Biochemist: The starting design is a 63-residue minibinder with this sequence: DKEALIERAKRVLGDDIEVNFLPRYDGKLRVILYRRDENGNPATTLYTRESFEAFLREEEARQ

Its target is a nicotinamidase from Bacteroidales, or possibly one domain of it: MENKRLLLIIDPQIDFISGTLPVPNAGEAMAELARYVANQGSNYATIVATTDWHPYHHMSFASENGPWPVHCVQNSIGAALPDDLIAACSNSGCPFVVLRKGNSADREEYSIMQNAASAALLDEIIGKEGITEIHVCGLAGNICVLNTLRDMVGKYGKAMLRVLADYAPSLDDGTELAQYLSENGIMTLRSRM

Structure prediction before any mutation:
């Protein structure tokens, strides 16, 4: 079997870049990711983006006694993906699929694998396309990216996973994600063209 | 204890901040700091309890 790659871009949404819950360096990182996809996207069998897709009164919001500001509200500008990333993914020559999480008001889903419907769709894509390698990036490196990695190691094993660390900026200084990758032997790729 | 840390953070960084707490998979709380950066833009940073206290000590030393 030929080595088949899936690009998994976690929550590359406006609210995490320049909106209500900006991740440090996310603007530059997501612009660089869009250029990476424009140049390298045809090397993937499928590109998948995940998105927070919260009802207005989601339990994770400070207004609902949660820890975060209001973000990624369903149908809001803050929930959208950046134009340059959409263009790069759409012009890649391979399927571009967007999955949603956090769409029930009473449940937090940092990992796409915690959303039953989206996890099933991702698993179907992986199986149907014969995916042997998953490249993970997105926002934030120490929150949704890290939580997704933990769940995917449990389901698919670490050997299948690669992290594009240049495109996974964190809310901390990068230590939590870096330590997790090192302790679990998860390969980090430098995203040079 | 949380209230005392929030009060200290506001004393050091000013009242135009928000401090929240995030439980993590390891059973420990993280500190979420929301403030405006030098350019007036929103900024969000996550700390351990220990690194947040170290950050506040460093900021206190600059004053």
């Amino acid at each position: 079997m030929e080595n088949k790659r899936l690009l998994l871009i976690i929550d590359p949404q406006i609210d995490f870049i320049s909106g209500t819950l900006p991740v440090p360096n996310a603007g530059e990182a997501m612009a660089e990711l869009a250029r990476y996809v424009a140049n390298q996207g045809s090397n993937y069998a499928t590109i998948v983006a995940t998105t927070d897709w919260h009802p207005y009164h989601h339990m994770s919001f400070a207004s609902e006694n949660g820890p975060w500001p209001v973000h990624c509200v369903q149908n809001s500008i803050g929930a959208a993906l950046p134009d340059d990333l959409i263009a790069a993914c759409s012009n890649s020559g391979c399927p571009f699929v967007v999955l949603r999480k956090g769409n029930s008001a009473d449940r937090e889903e940092y990992s796409i694998m915690q959303n039953a419907a989206s996890a099933a769709l991702l698993d179907e894509i992986i199986g149907k396309e014969g995916i042997t390698e998953i490249h993970v990036c997105g926002l934030a490196g120490n929150i949704c990216v890290l939580n997704t990695l933990r769940d995917m190691v449990g389901k698919y094993g670490k050997a299948m996973l690669r992290v594009l660390a240049d495109y996974a900026p964190s809310l901390d200084d990068g230590t939590e994600l870096a330590q997790y990758l090192s302790e679990n032997g998860i390969m980090t790729l430098r995203s040079r063209m | 204890d949380k209230e005392a840390l929030i009060e200290r953070a506001k004393r050091v960084l000013g009242d135009d901040i928000e401090v929240n707490f995030l439980p993590r998979y390891d059973g420990k709380l993280r500190v979420i700091l929301y403030r405006r950066d030098e350019n007036g833009n929103p900024a969000t940073t996550l700390y351990t309890r220990e690194s947040f206290e170290a950050f506040l000590r460093e900021e206190e030393a600059r004053q």

How does the binder sit?

Structural biologist: It lays a three-stranded sheet across a site made mostly of loops. Binder Asn20, Leu22, Ile32 and Tyr34 cover the target's Pro67–Trp68–Pro69 stretch. On the third strand, Pro42 meets target Pro22, Thr44 meets target Leu21 and Leu171, and Leu46 also lies against Leu171. Binder Arg24 and Arg30 form salt bridges with target Glu176, while Tyr25 rests on the target helix carrying Leu146 and Arg150.

All the structures and binding effects here are computed and would need confirming by experiment.

Biochemist: Is the interaction likely to be reinforced by R24I/Y25H?

Structural biologist: No, it is likely to be severely undermined. Binder Arg24, on the first strand, normally pairs with target Glu176 and hydrogen-bonds to the backbone of target Asn142, and an isoleucine side chain can do neither. In the adjoining loop, histidine offers less surface than Tyr25. The mutant cannot be placed reliably, and either mutation could be responsible.

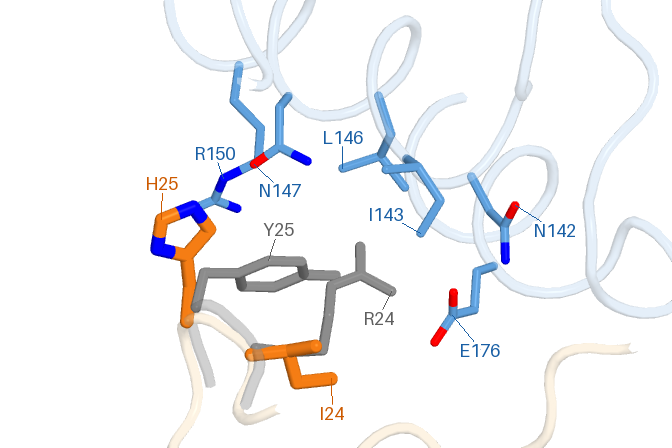
R24I/Y25H laid onto the baseline pose near target Asn142, Leu146, Arg150 and Glu176, with old side chains gray, new ones orange and target residues blue. Each close-up shows one of several predicted models, with close polar atoms joined by dashes; the description keeps to bonds found in a majority of the models.

Biochemist: Would you expect R30I/A43Q to destabilise the complex?

Structural biologist: Yes, I'd expect a large destabilisation. The second strand loses the charge that Arg30 offers target Glu176, while the third gains bulk where Ala43 only grazes target Pro22. The missing salt bridge is a plausible cause, but the mutations come together and the resulting pose is uncertain.

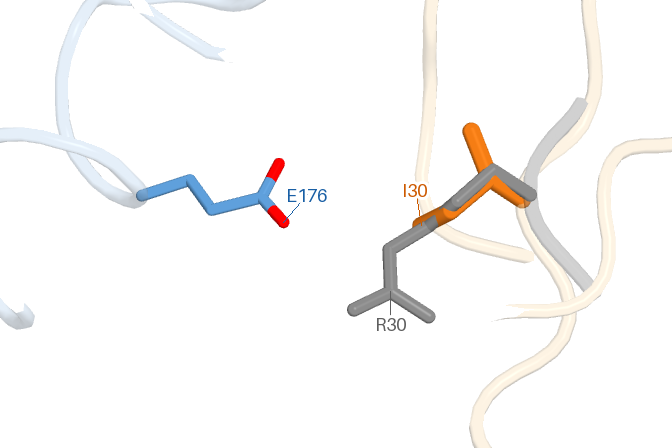
R30I beside target Glu176.

Biochemist: Is the L46D mutant worth pursuing for binding?

Structural biologist: No, it is predicted to bind far worse. Binder Leu46 makes both a hydrophobic contact and a backbone-to-backbone hydrogen bond with target Leu171. No dependable pose emerges with aspartate. I infer that burying a negative charge here is costly, especially with acidic target residues nearby.

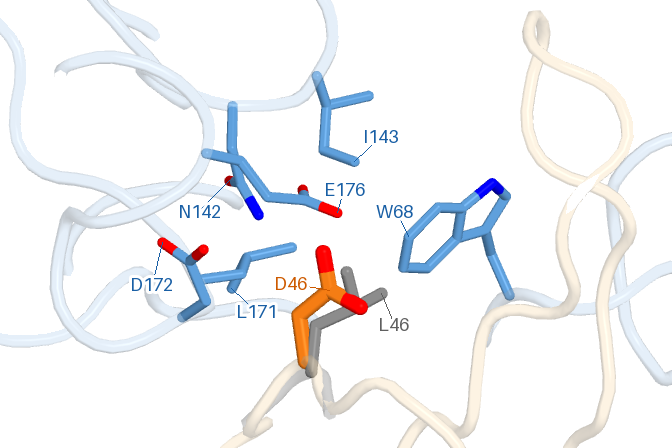
L46D laid onto the baseline pose near target Trp68, Ile143, Leu171 and Asp172.

Biochemist: Estimate whether I32V improves, impairs or maintains binding.

Structural biologist: It likely maintains it. On the second strand, Ile32 touches target Pro67 and Trp68, whereas valine, a carbon shorter, reaches only Trp68. Binder Asn20 loses its hydrogen bond to the Pro67 backbone, but binder Leu22 picks up target Tyr110, so the changes may offset each other. With no clear gain, the starting design remains the baseline.

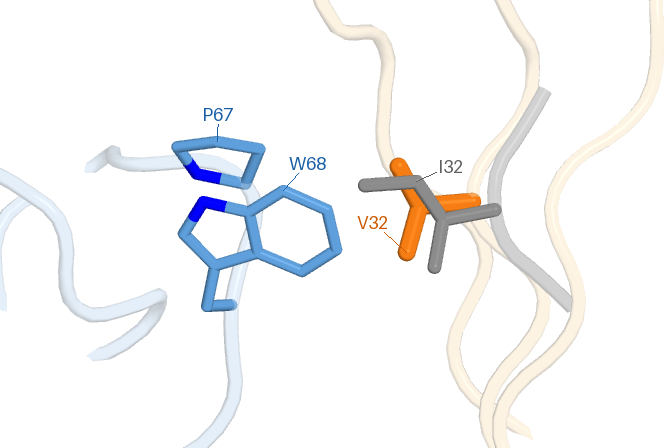
I32V beside target Pro67 and Trp68.

Biochemist: Is R24Q likely to strengthen the interaction?

Structural biologist: No, it likely weakens it greatly. Glutamine can donate hydrogen bonds, but it is shorter than arginine and neutral, so it cannot replace the salt bridge to target Glu176. Its placement is unresolved, but this single mutation suggests that charge, reach or both matter at binder position 24.

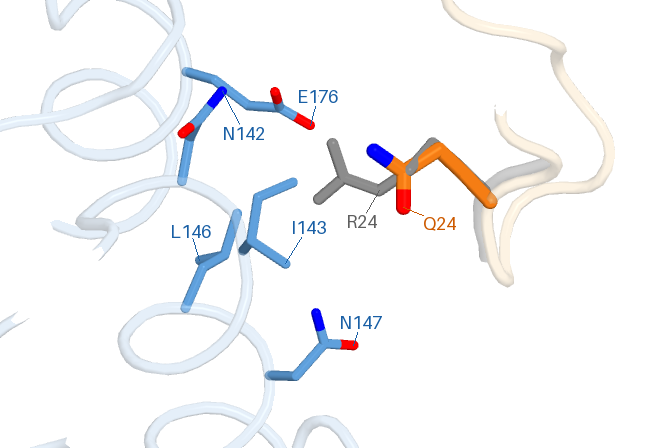
R24Q with target Asn142, Ile143 and Glu176.

Biochemist: Should I expect L22F/L46I to make the complex less stable?

Structural biologist: Yes, it is likely less stable. Phenylalanine puts a bulky ring where binder Leu22, on the first strand, fits against target Pro67 and Trp68. Isoleucine changes the branching of the side chain facing target Leu171. Both remain hydrophobic, so shape may be the problem, but without a trustworthy pose I cannot say at which position.

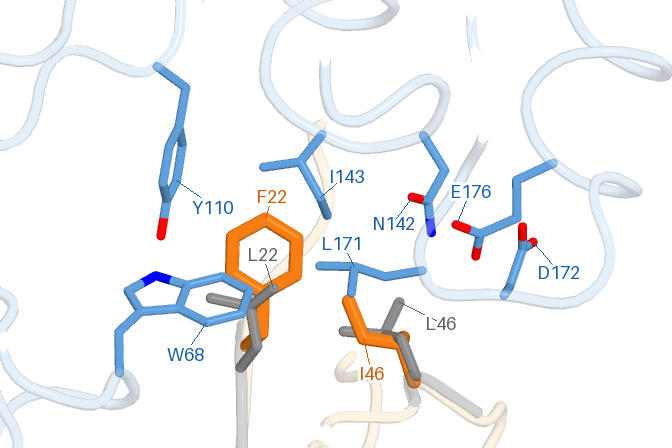
L22F/L46I with target Trp68, Tyr110, Ile143 and Leu171.

Biochemist: Is F21A/Y25F worth taking further?

Structural biologist: No, its computed binding is much worse, and it has no settled position on the target. Binder Phe21 hardly reaches target Pro67, though its ring might support the binder's own fold. Y25F keeps the ring that meets target Leu146 and Arg150 but removes its hydroxyl. Either loss could matter.

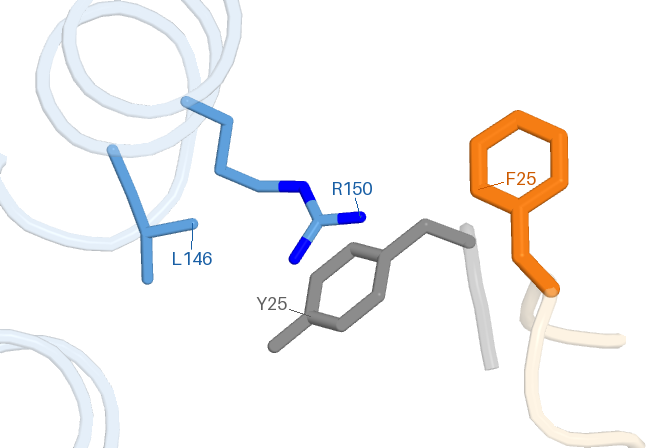
Y25F laid onto the baseline pose beside target Leu146 and Arg150.

Biochemist: What is your estimate for Y25R: better, worse or unchanged binding?

Structural biologist: Likely far worse. The binder loop trades an aromatic ring, well suited to lying against a leucine and an arginine, for a flexible positive side chain. Lost packing and repulsion from target Arg150 are reasonable guesses, although the new contacts cannot be assigned.

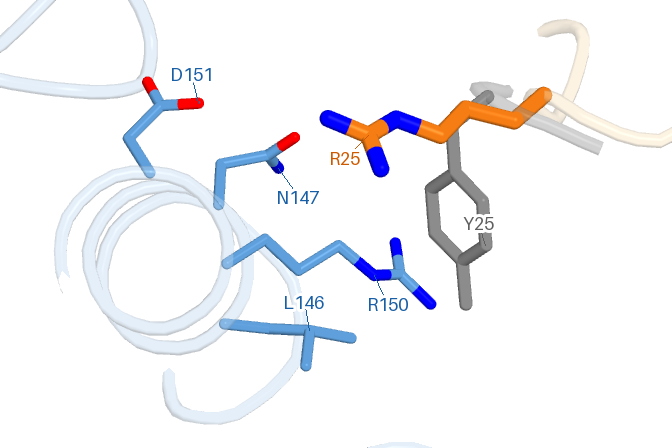
Y25R with target Leu146, Arg150 and Asp151.

Biochemist: Is Y34H likely to reinforce the interaction?

Structural biologist: Yes, it is predicted to reinforce it greatly. On the second strand, Tyr34 hydrogen-bonds to the backbone of target Pro67 and leans on Trp68 and Pro69. The smaller histidine keeps that bond and the Pro69 contact but gives up Trp68, and binder Leu22 loses touch with Pro67. These contacts don't explain the gain. Y34H is carried forward as the new baseline.

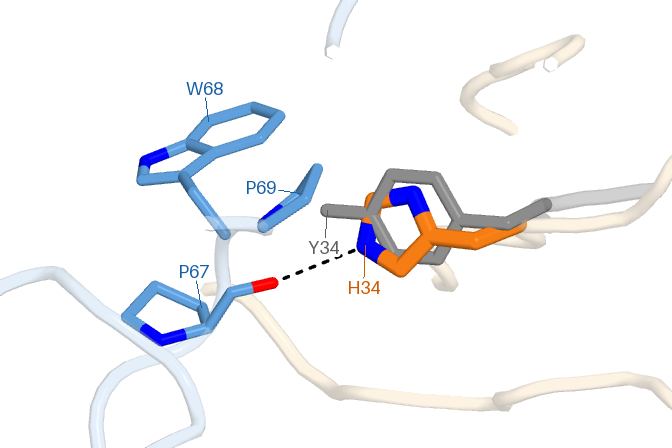
Y34H beside target Pro67, Trp68 and Pro69.

Biochemist: Would you expect L22I/R30F to destabilise that complex?

Structural biologist: Yes, severely, according to the prediction. The binder shifts: position 22 leaves target Trp68 for Ser90, and position 30 exchanges its salt bridge with target Glu176 for contact with Val97. Binder Arg24 also loses target Asn142 and Glu176, and Tyr25 leaves target Arg150. This fits a role for Arg30 in holding the pose, though L22I may contribute.

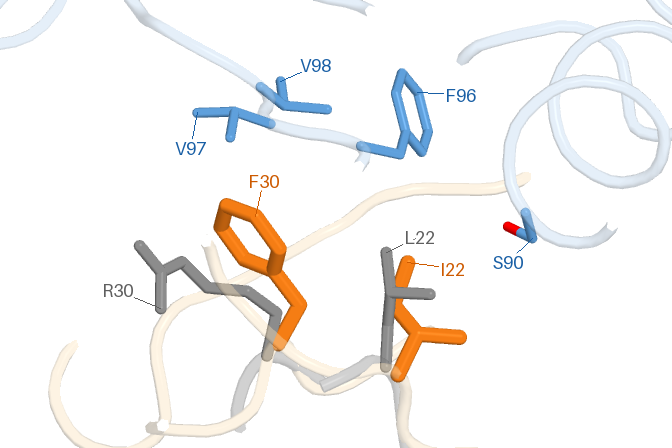
L22I/R30F, with the baseline binder laid onto the mutant pose, near target Ser90 and Val97.

Biochemist: Does F21Y/L46Q merit pursuing for binding?

Structural biologist: No, it is expected to bind much worse. Tyrosine adds a hydroxyl at the fringe of the interface, and glutamine puts a polar amide where the binder meets target Leu171. No reliable arrangement emerges. Given L46D, I suspect the glutamine, but this pair doesn't isolate it.

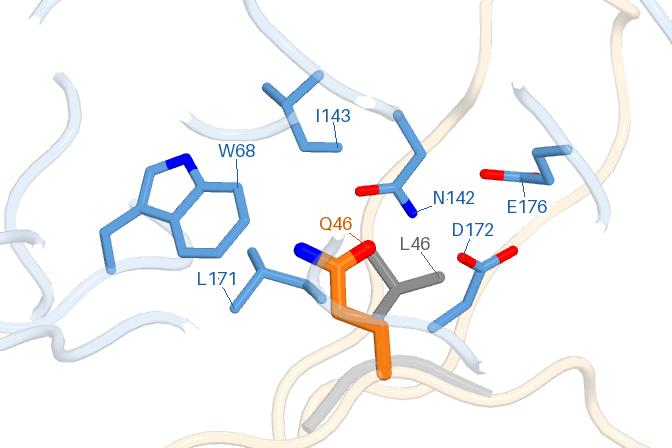
L46Q laid onto the baseline pose near target Trp68, Ile143 and Leu171.

Biochemist: Would you estimate that L46I/S51K improves, impairs or maintains binding?

Structural biologist: It likely improves it. Binder Ile46 keeps the packing and backbone hydrogen bond with target Leu171 and also reaches Trp68 and Ile143. On the binder's second helix, Ser51 has no lasting contact, whereas lysine forms a salt bridge with target Asp173 and a hydrogen bond to Thr175. Binder Tyr25 also gains a hydrogen bond to target Glu176.

Both mutations join the baseline, and neither can take sole credit. Since isoleucine is accommodated here, L22F becomes the likelier culprit in L22F/L46I, although the backgrounds differ.

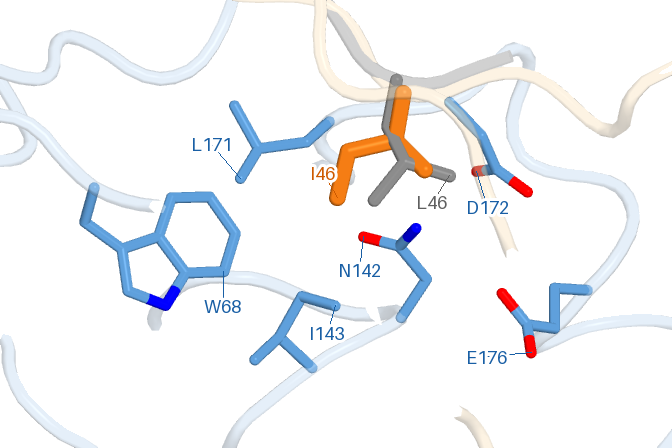
L46I with target Trp68, Ile143 and Leu171.

Biochemist: Is the interaction likely to be strengthened by V31P/I46V?

Structural biologist: No, it is likely weakened. Binder Val46 still meets target Trp68 and Leu171 but falls short of Ile143. Position 31 has no persistent target contact with either residue, yet proline removes a backbone NH and could distort the second strand. Binder Arg24 also loses target Asn142 and Glu176, and Tyr25 loses target Leu146. Either mutation might start those changes.

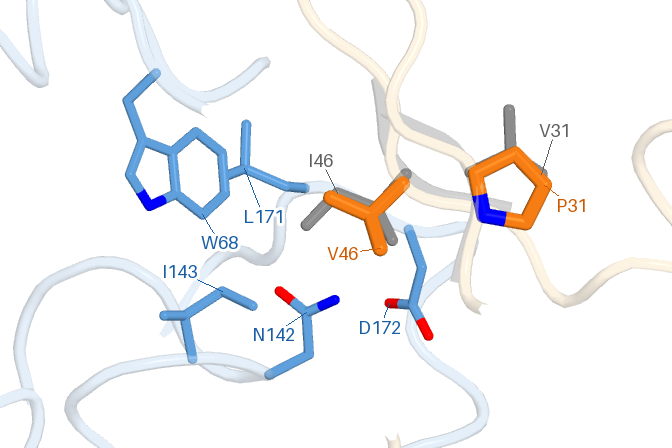
V31P/I46V with target Trp68, Ile143 and Leu171.

Biochemist: On this baseline, would Y25R destabilise the complex?

Structural biologist: Yes, the modelled complex is far less stable. Binder Arg25 finds a salt bridge with target Asp151, but lies against the like-charged Arg150 and lacks tyrosine's contacts with Leu146 and Glu176. Binder Lys51 also loses its hydrogen bond to target Thr175. Apparently the new salt bridge cannot pay for the repulsion and lost contacts.

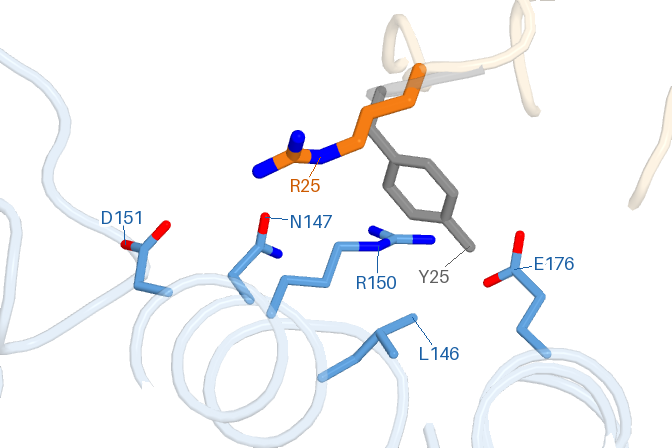
Y25R with target Leu146, Arg150, Asp151 and Glu176.

Biochemist: Is Y25R/T44N worth pursuing?

Structural biologist: No, predicted binding is far worse. Binder Arg25 again sits near target Arg150, now without the salt bridge. On the third strand, Asn44 keeps target Leu21 but loses Leu171, perhaps for want of threonine's methyl group. Binder Arg24 lets go of target Asn142 and Glu176 too. Y25R is so unfavourable alone that I can't judge T44N separately.

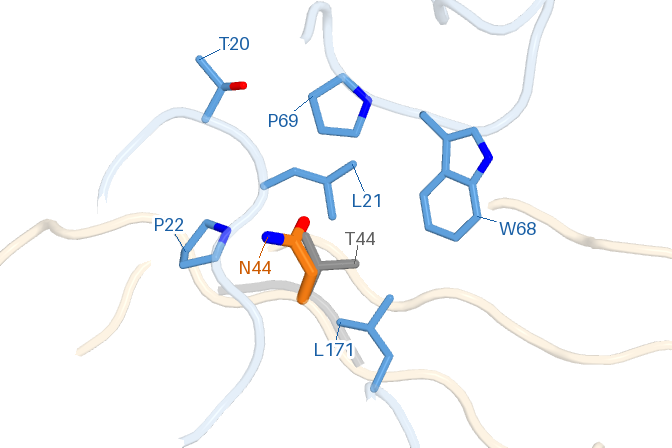
T44N with target Leu21, Pro22 and Leu171.

Biochemist: Estimate whether R24K helps, harms or preserves binding.

Structural biologist: It likely harms it greatly. Lysine keeps the positive charge, yet only brushes target Glu176 and makes no bond to the Asn142 backbone. Binder Tyr25 trades target Leu146 and Glu176 for a hydrogen bond to Arg150, and binder Asn20 loses its bond to target Pro67. Taken with R24Q, this suggests that the site needs arginine's long reach and forked guanidinium group, which can serve several partners at once.

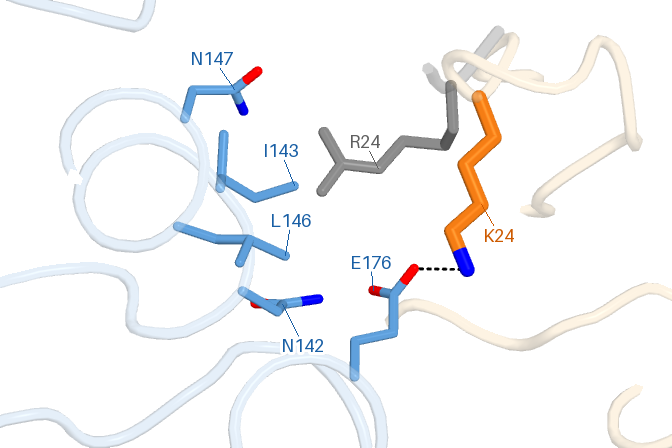
R24K with target Asn142, Leu146 and Glu176.

Biochemist: Is F21T/K51P likely to reinforce the interaction?

Structural biologist: No, it likely undermines it. Binder position 21 still only skims target Pro67, but Pro51 gives up target Asp173 and Thr175 and may disturb its own helix. Among other rearrangements, binder Arg30 takes over the target Asn142 hydrogen bond from Arg24, and Tyr25 loses its bond to target Glu176. That is consistent with Lys51 being useful, though F21T may share the blame.

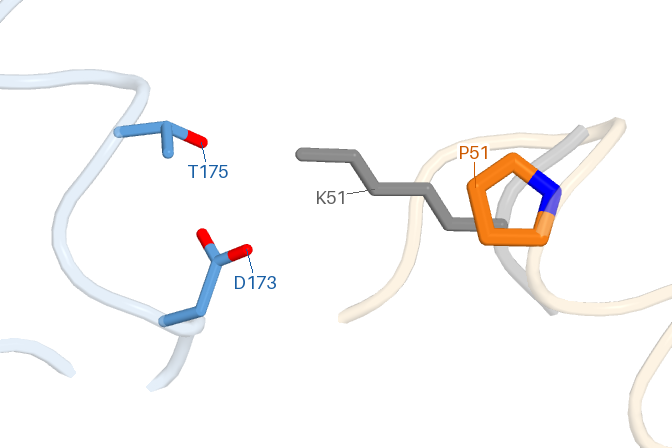
K51P beside target Asp173 and Thr175.

Biochemist: Would you expect Y25M to destabilise the complex?

Structural biologist: Yes, a large loss of stability is predicted. Although hydrophobic, methionine holds none of tyrosine's contacts with target Leu146, Arg150 and Glu176, and binder Arg24 ends up near the positive charge of target Arg150. Since a neutral replacement also fares badly, tyrosine's flat ring and perhaps its hydroxyl seem to matter in themselves.

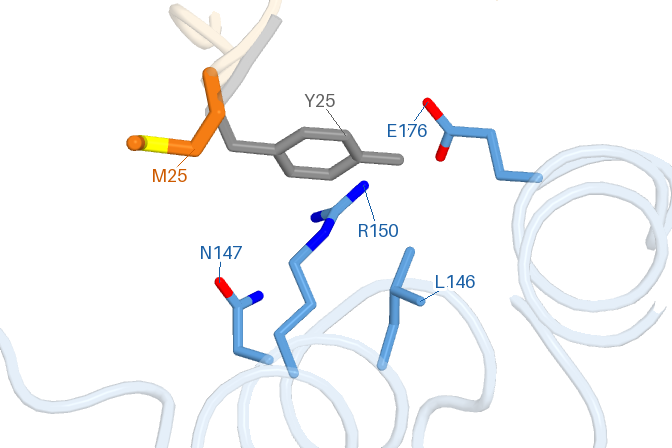
Y25M with target Leu146, Arg150 and Glu176.

Biochemist: Which design comes out best overall?

Structural biologist: The one carrying Y34H/L46I/S51K, which is predicted to bind far better than the start and has a confidently modelled interface. Its sequence is: DKEALIERAKRVLGDDIEVNFLPRYDGKLRVILHRRDENGNPATTIYTREKFEAFLREEEARQ

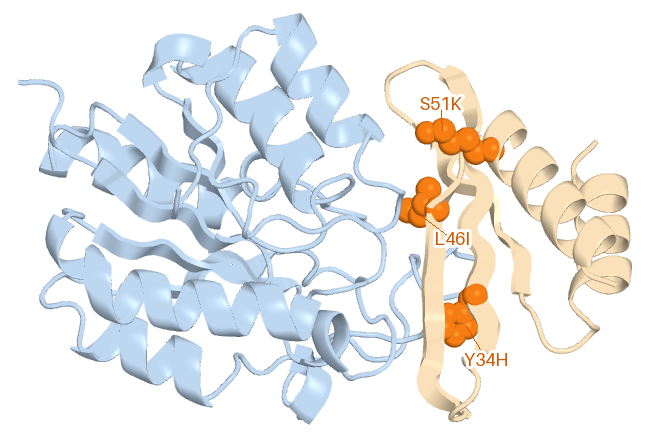
The whole final complex, with the target pale blue, the binder pale orange and the side chains changed by Y34H/L46I/S51K as orange spheres.

Biochemist: So what does this target want from a binder?

Structural biologist: The predictions favour closely fitted hydrophobic side chains flanked by well-placed positive charges. At binder position 46, they favour isoleucine against target Trp68, Ile143 and Leu171, with a backbone hydrogen bond to Leu171. Binder Leu22 and Ile32 cover target Trp68, with valine tolerated at 32, while Thr44 spans target Leu21 and Leu171. Histidine is strongly preferred to tyrosine at binder position 34, for unclear reasons; in the final model it rests on target Pro69 without the Pro67 hydrogen bond.

On the polar side, they favour binder Arg24 linking target Asn142 and Glu176, and binder Tyr25 lying against target Leu146 and Arg150. Binder Arg30 facing target Glu176 and binder Lys51 facing target Asp173 also look useful, although that evidence comes only from paired mutations.

They argue against charged or polar side chains at binder position 46, positive charge beside target Arg150 and, more tentatively, proline within the binder's strands or helices. They also discourage choosing by chemical class alone: lysine does not stand in for Arg24, nor methionine for Tyr25.